# Nanobody mutations against a bacterial DUF7508 domain-containing protein

Target, a bacterial DUF7508 domain-containing protein: MQLRLTRPWRDLNEAEVSRLPGQLGVYELADEDGQVIYVGYAGGKSLFGLRSAVQGHIGSTRAARFRYEVNSQYMSRYHELLMLHARDDGDIPELNRATHSRRPSPVG

Starting nanobody, numbered sequentially rather than by an antibody scheme: DVQLVESGGGSVQAGGSLRLSCAASGRTFRIVVLAWFRQAPGKEREFVVAILWLTGYTSYADSVKGRFTISVDNAKDTVYLQMNSLKPEDTAVYYCAAEPPPFGGGGDFDYWGLGTQVTVSS

Computed backbone of the complex, before any changes:
Amino acid sequence: MQLRLTRPWRDLNEAEVSRLPGQLGVYELADEDGQVIYVGYAGGKSLFGLRSAVQGHIGSTRAARFRYEVNSQYMSRYHELLMLHARDDGDIPELNRATHSRRPSPVG
Amino acid sequence: DVQLVESGGGSVQAGGSLRLSCAASGRTFRIVVLAWFRQAPGKEREFVVAILWLTGYTSYADSVKGRFTISVDNAKDTVYLQMNSLKPEDTAVYYCAAEPPPFGGGGDFDYWGLGTQVTVSS
């Protein structure tokens, strides 16, 4: 797998979110300036997968864009992305810090 | 901050129909997923159906597919559950529940109604 997500950024709105697959995976949110502000996942308890996980952010944060990856190994990928951001930017993304990821990233 | 009130429960003979309503109030723009659950006496609460509030995607439990239909009236902030071809095993208290925007991966229903009783007699 590539280190970063490879799909194009999409505007965070109902039209683009409606095109999301209802599958498990990971996603990133970026602000207007292209800064990644959140890494999230759609886990096995999710009834609508990425659709509901990303939709829930419309209008609730500074997030302007999203991108995603369908991935049944979403927890490992989620932690990998957090570790990449910590390595590259010196910390995990702003909203991940604010919501206090409850566990340190498990070594995967 | 979101309040959910179920109505429309009652008694019906097997083969009959009922329509449940779940009226949402308060900060209803925070609802992402709305779902119906049910619980029969002595049993665990079980999933019945869910709808993705803005886009209308649905997910049904196998036991109710083809018999139950969920719908949303956004103008009234109300979700309906049309229950047809009812069977005695559908007897339960029916709860509506709402999932707010997720910061943890989804599947966490934070808001629950008090329930409405459905009784299906033979």

Nothing was measured in the laboratory, and all structures and effects below are computational predictions.

## Round 1: T58L

T58L replaced a CDR2 threonine that only grazed target F48. The mutation was predicted to improve binding and entered the working design. Leucine lay just as loosely against F48, so the contacts did not explain the gain.

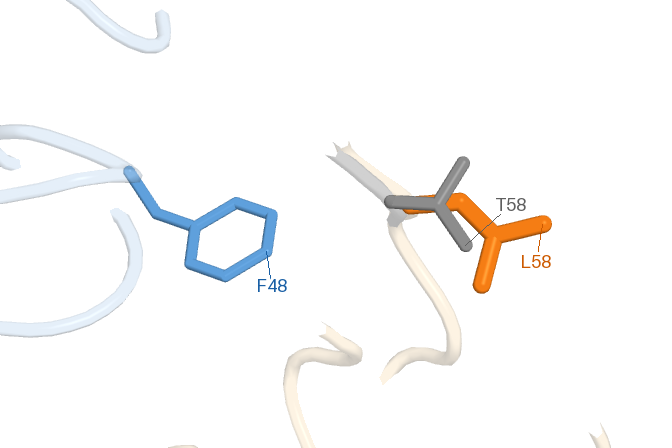
T58L beside target F48, with the old side chain in gray, the new one in orange and the target in blue. Only one of the repeated predictions is pictured each time, with dashes for its possible hydrogen bonds; the text counts only contacts that most of the models share.

## Round 2: I51Y and Y57F

I51Y and Y57F changed two CDR2 residues. I51 had marginal contact with target F48, while Y57 packed against target S18, F48 and R51 and hydrogen-bonded to the S18 backbone. The predicted effect was positive, and both mutations were kept.

Y51 remained peripheral. F57 gave up the hydrogen bond but still covered F48 and R51, and binder W53 gained a backbone hydrogen bond to target Q55. The ring at position 57 may therefore matter more than its hydroxyl, although neither mutation could be credited alone.

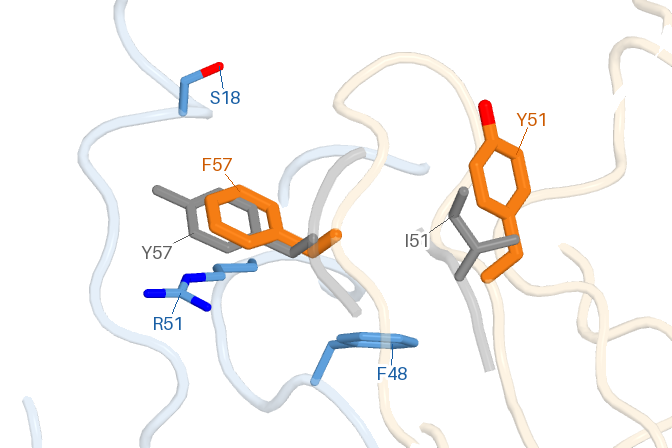
Y57F and I51Y with target S18, F48 and R51.

## Round 3: W53R

W53R altered the CDR2 residue whose backbone bonded to target Q55. Predicted binding was essentially unchanged, and the working design retained W53. Arginine made the same bond, probably because a main-chain interaction depends little on the side chain.

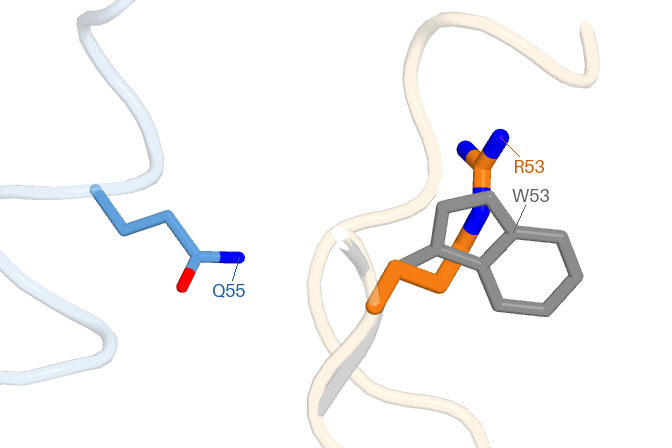
W53R with target Q55.

## Round 4: A50V

A50V enlarged a CDR2 alanine lying against target F48. This was predicted to impair binding severely and was not adopted. The variant could not be placed reliably on the target. Valine's two extra methyl groups may have crowded a space where the F48 ring left room only for a small residue.

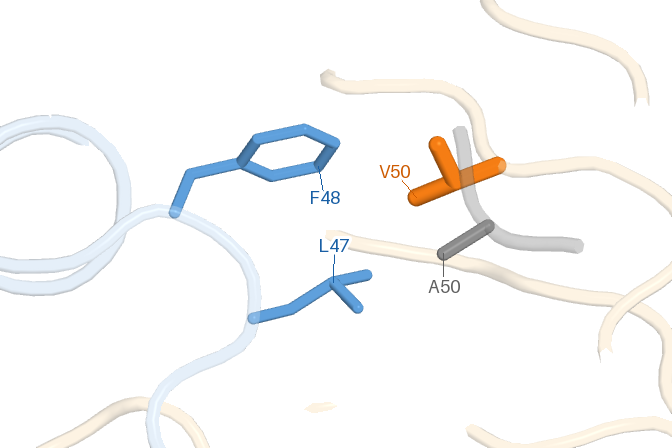
A50V with target L47 and F48.

## Round 5: P101F and P102S

P101F and P102S replaced consecutive CDR3 prolines, which touched target G56 and A53, respectively. The pair was predicted to improve binding and joined the working design.

F101 spread across target G56, H57, S60 and T61, and binder F103 gained contact with target L95. S102 had no consistent partner. The larger ring plausibly covered surface that proline could not reach, but removing two prolines may also have let the loop settle differently.

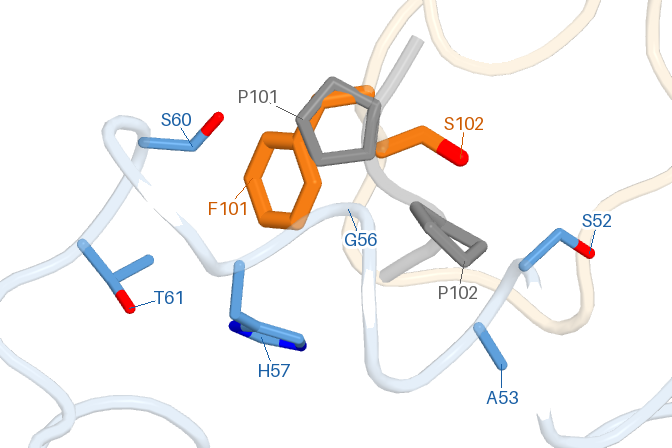
P101F and P102S with target S52, A53, G56, H57, S60 and T61.

## Round 6: L52M

L52M changed a CDR2 leucine nestled among target F48, R51, S52 and Q55. The predicted effect was negative, so leucine stayed.

Methionine reached the same four residues, but contacts shifted around it. Binder R30, L54 and T55 gained interactions with target I58 or Q55, while binder V32, T55 and F101 lost packing against target G56, S18 and T61, respectively. The site seemed sensitive to shape as well as hydrophobicity.

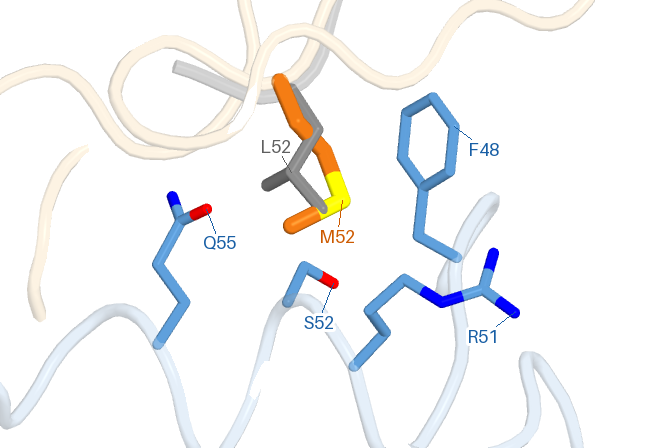
L52M with target F48, R51, S52 and Q55.

## Round 7: G104A

G104A added a methyl group to a CDR3 glycine then in faint contact with target Y41. It was predicted to impair binding and was set aside.

Alanine made no better contact. The backbone hydrogen bond between binder G105 and target G43 disappeared, as did the salt bridge from binder D108 to target K45 and the packing of binder F101 on target T61. Glycine probably allowed a loop conformation that supported these interactions.

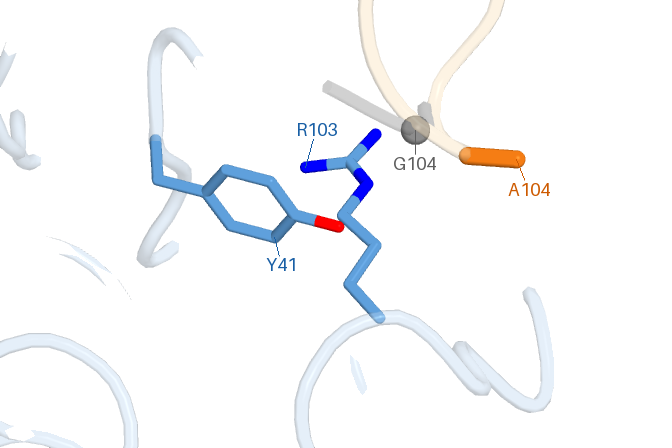
G104A with target Y41 and R103.

## Round 8: L52D and F57P

L52D and F57P replaced two CDR2 residues that shared target F48 and R51. L52 also touched target S52 and Q55, and F57 touched target S18. The predicted effect was strongly negative, and the working design stood.

No dependable binding pose emerged. Aspartate put a charge in a closely packed site, while proline removed a ring and constrained the backbone. Either could have been responsible.

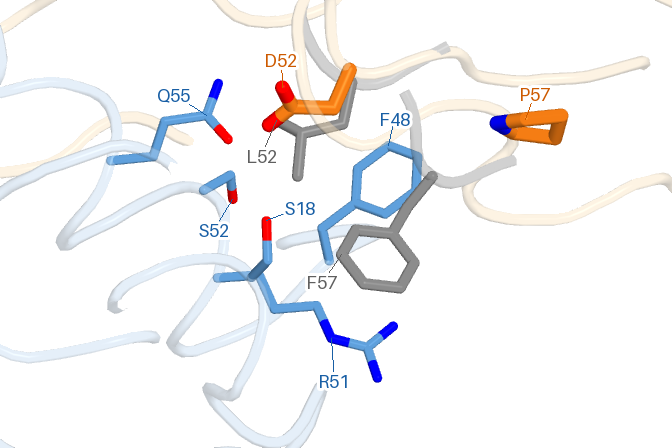
L52D and F57P laid onto the earlier design's pose, with target S18, F48, R51, S52 and Q55.

## Round 9: Y51Q and W53F

Y51Q and W53F changed the tyrosine at the edge of target F48 and the tryptophan whose backbone bonded to target Q55. Together they were predicted to impair binding, and neither was kept.

Q51 stayed peripheral and F53 lost the bond, although binder T55 gained a backbone bond to Q55. Since position 53 had tolerated arginine, the loss of Y51 may have contributed by altering the loop's shape.

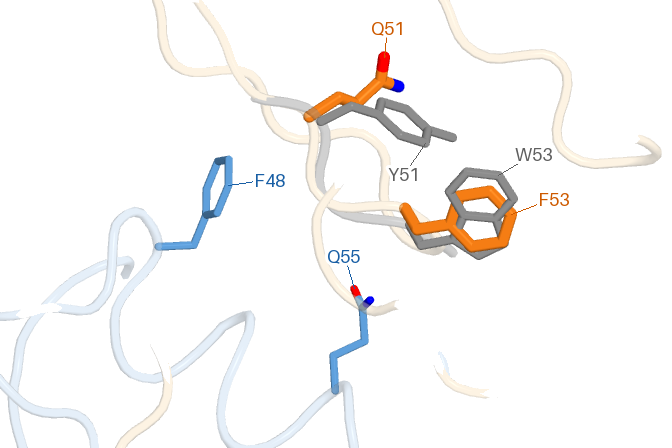
W53F and Y51Q with target F48 and Q55.

## Round 10: Y51H and F57Y

Y51H changed the residue skirting target F48, and F57Y restored the hydroxyl to the ring lying on target S18, F48 and R51. A negative effect was predicted, leaving the working design as it was.

Y57 regained its hydrogen bond to the S18 backbone, and H51 hardly met the target. Binder V32 and F101 lost contact with target G56 and T61, respectively. The added bond apparently did not offset the pair's other effects.

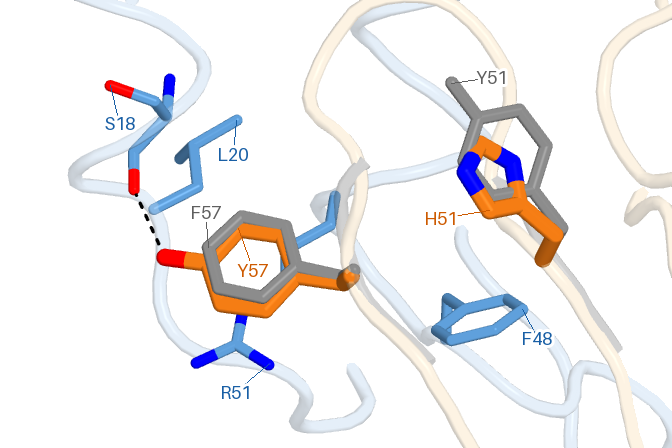
F57Y and Y51H with target S18, L20, F48 and R51.

## Round 11: F101I and G107D

F101I and G107D were made in CDR3, where F101 covered target G56, H57, S60 and T61, and G107 brushed target K45 and S46. The pair was predicted to impair binding greatly and was discarded.

I101 reached only G56. D107 packed against and hydrogen-bonded to S46, but binder F103 lost target L95 and binder G105 lost its bond to target G43. Reduced coverage and a disturbed loop were both plausible causes.

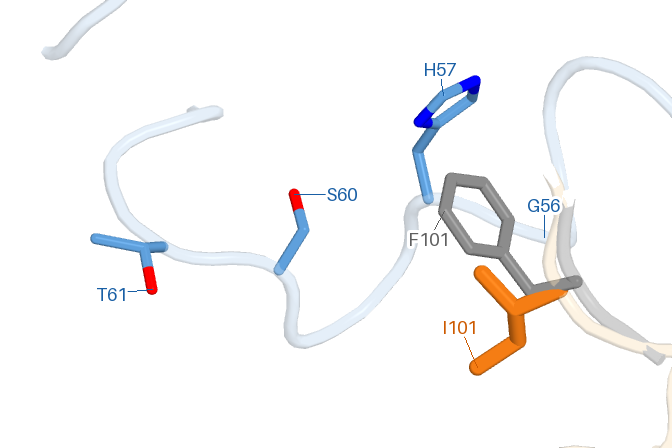
F101I with target G56, H57, S60 and T61.

## Round 12: D108E

D108E lengthened the CDR3 side chain that formed a salt bridge with target K45. The predicted effect was neutral, and D108 was retained. Glutamate preserved the bridge, and binder R30 gained a hydrogen bond to target S60. The flexible lysine could presumably accommodate either acid.

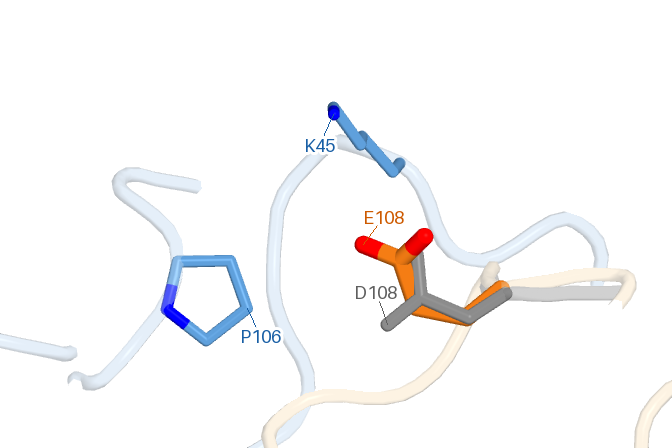
D108E with target K45 and P106.

## Round 13: L52P and F57N

L52P and F57N replaced the leucine among target F48, R51, S52 and Q55 and the ring against target S18, F48 and R51. A large negative effect was predicted, and both were dropped. The modelled complex was too uncertain to assign contacts. Less hydrophobic cover for F48, or distortion of CDR2 by proline, could account for this.

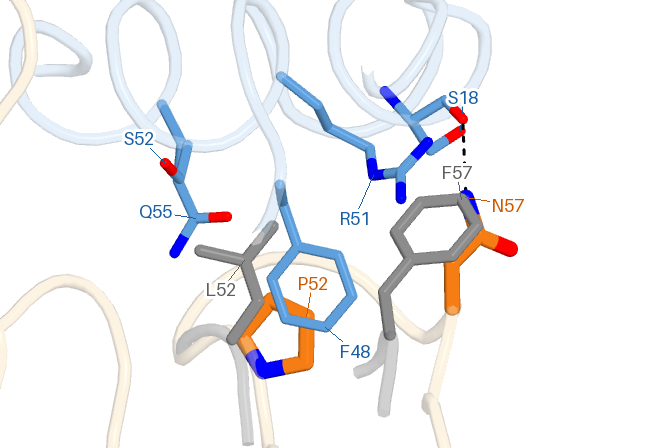
L52P and F57N with target S18, F48, R51, S52 and Q55.

## Round 14: L52I and L54V

L52I and L54V changed two CDR2 leucines. L52 contacted target F48, R51, S52 and Q55, and L54 contacted target E14 and Q55. These mutations were predicted to impair binding sharply and were not carried forward.

No reliable pose was found. Both replacements were hydrophobic but branched closer to the backbone than leucine, which may have spoiled the fit at either position.

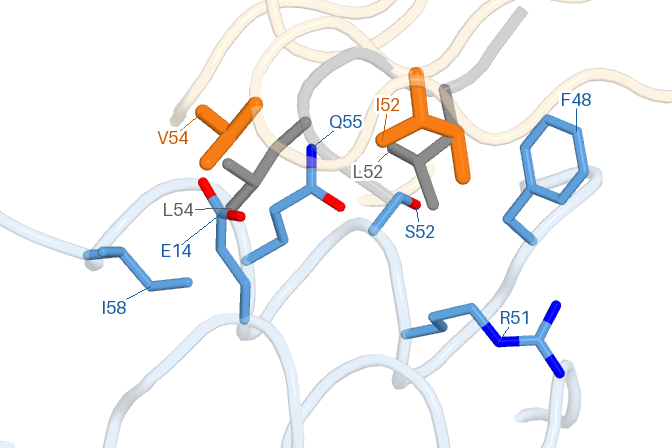
L52I and L54V with target E14, F48, R51, S52, Q55 and I58.

## Round 15: Y51F and G107E

Y51F removed a hydroxyl from the residue bordering target F48, and G107E replaced the glycine near target K45 and S46. The predicted effect was markedly negative, so the working design was unchanged.

F51 remained marginal. E107 packed against target G43, K45 and S46 and bonded to the G43 backbone, while binder G105 and D108 lost their links to G43 and K45. Glutamate may have displaced the loop's existing interactions, though Y51F could also have contributed.

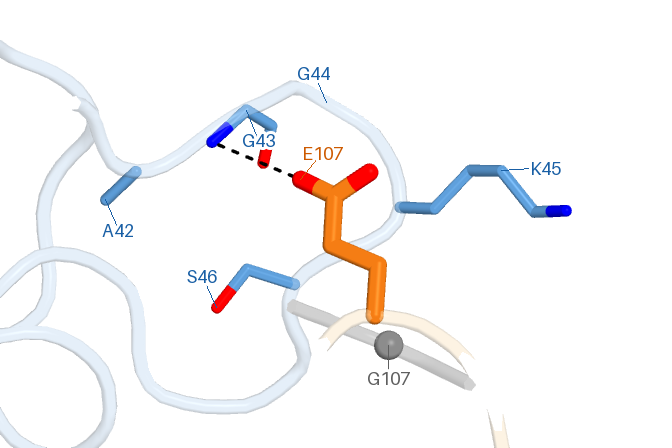
G107E with target A42, G43, G44, K45 and S46.

## Round 16: T55N and F57D

T55N and F57D were both in CDR2. T55 packed against target S18 and Q55 and hydrogen-bonded to the latter, while F57 covered target S18, F48 and R51. The combination was predicted to impair binding and was not retained.

N55 bonded to S18, and D57 touched F48 and formed a salt bridge with R51. Binder R30 gained hydrogen bonds to target G56, I58 and S60, while binder F101 lost target T61. The new polar interactions seemed a poor exchange for the lost packing.

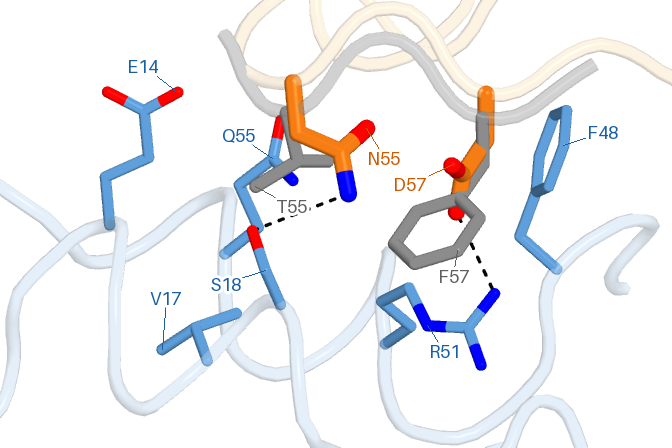
T55N and F57D with target E14, V17, S18, F48, R51 and Q55.

## Round 17: F103L and G107S

F103L and G107S altered CDR3. F103 lay against target Y38, H57, T61, L95 and T99, with a backbone hydrogen bond to Y38, and G107 skimmed target K45 and S46. The predicted effect was negative, and neither mutation was adopted.

L103 kept only its packing on Y38 and T99, suggesting that it was too small for the site. S107 packed against K45 and S46, but binder G105 lost its bond to target G43, as in every variant that replaced G107.

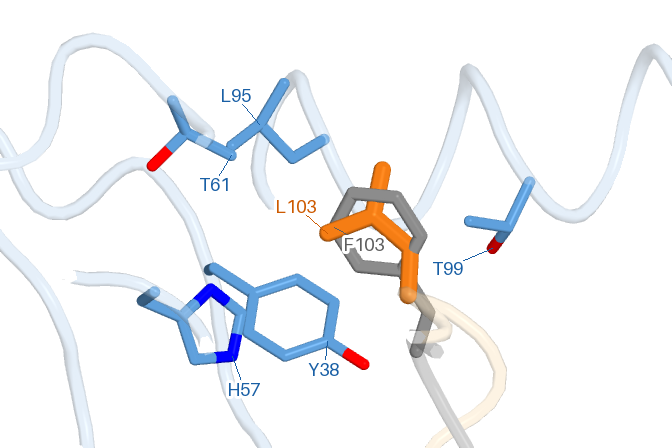
F103L with target Y38, H57, T61, L95 and T99.

## Round 18: V32Y and Y51V

V32Y enlarged a CDR1 valine resting on target S52 and G56, and Y51V shortened the CDR2 residue near target F48. Severely impaired binding was predicted, and the pair was rejected. The variant had no well-defined pose. Tyrosine may have been too bulky against the target helix, or valine may have supported CDR2 poorly.

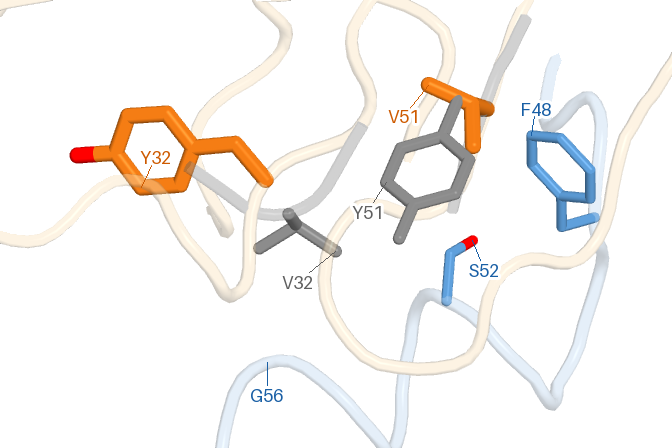
V32Y and Y51V with target F48, S52 and G56.

## Round 19: Y51H and T55I

Y51H again changed the residue at the fringe of target F48, while T55I replaced the threonine that touched target S18 and bonded to target Q55. The predicted effect was strongly negative, and the working design was kept.

No trustworthy pose was obtained. Isoleucine lacks threonine's hydrogen-bonding hydroxyl, a possible cause, but Y51H had also been part of an unfavorable pair in round 10.

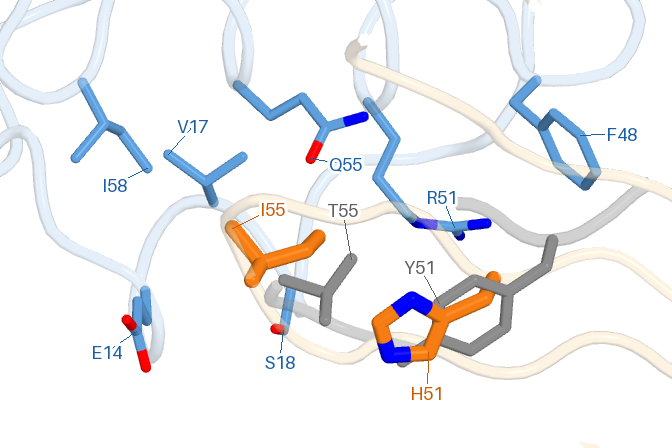
T55I and Y51H with target E14, V17, S18, F48, R51, Q55 and I58.

## The final design and what the target favors

The best design was the one reached in round 5, carrying I51Y, Y57F, T58L, P101F and P102S. It was predicted to bind far better than the starting nanobody, with a confidently modelled interface.

Final sequence: DVQLVESGGGSVQAGGSLRLSCAASGRTFRIVVLAWFRQAPGKEREFVVAYLWLTGFLSYADSVKGRFTISVDNAKDTVYLQMNSLKPEDTAVYYCAAEPFSFGGGGDFDYWGLGTQVTVSS

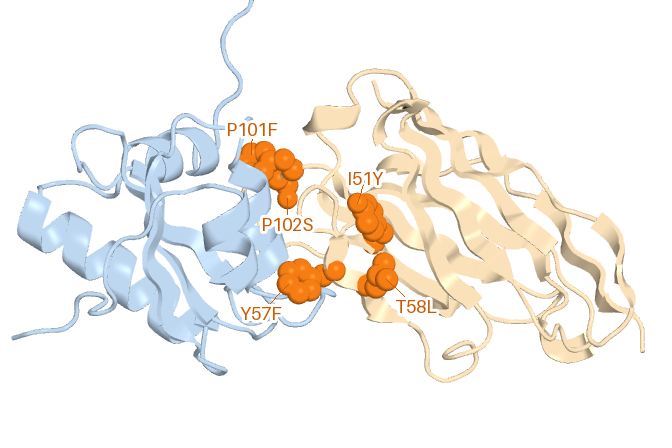
The final complex, with the target in pale blue, the binder in pale orange and side chains that differ from the start as orange spheres.

The predictions favored a close, largely hydrophobic fit around target F48, formed by binder V33, A50, L52, F57 and S59, with binder F47 and F109 covering the adjacent target L47. Within this patch they favored a small residue at 50, leucine at 52 and an aromatic ring at 57. Binder V32, W53, L54 and T55 lined the target helix around S52, Q55 and G56. Y51 made little contact, yet every pair that replaced it fared worse, so it may have had a structural role.

In CDR3, the predictions favored phenylalanines at 101 and 103, spanning the target surface from G56 and H57 to Y38, L95 and T99. They also favored glycines at 104 and 107, which appeared to preserve the backbone bond from binder G105 to target G43. Either acid at 108 paired with target K45.

The changes to avoid, by these predictions, were added bulk near target F48, reshaping of L52, smaller replacements for the aromatic rings and side chains on those CDR3 glycines. New hydrogen bonds or salt bridges did not rescue variants that lost existing packing or backbone contacts. Many of these preferences came from paired mutations and were less certain than those isolated at positions 50, 52 and 104.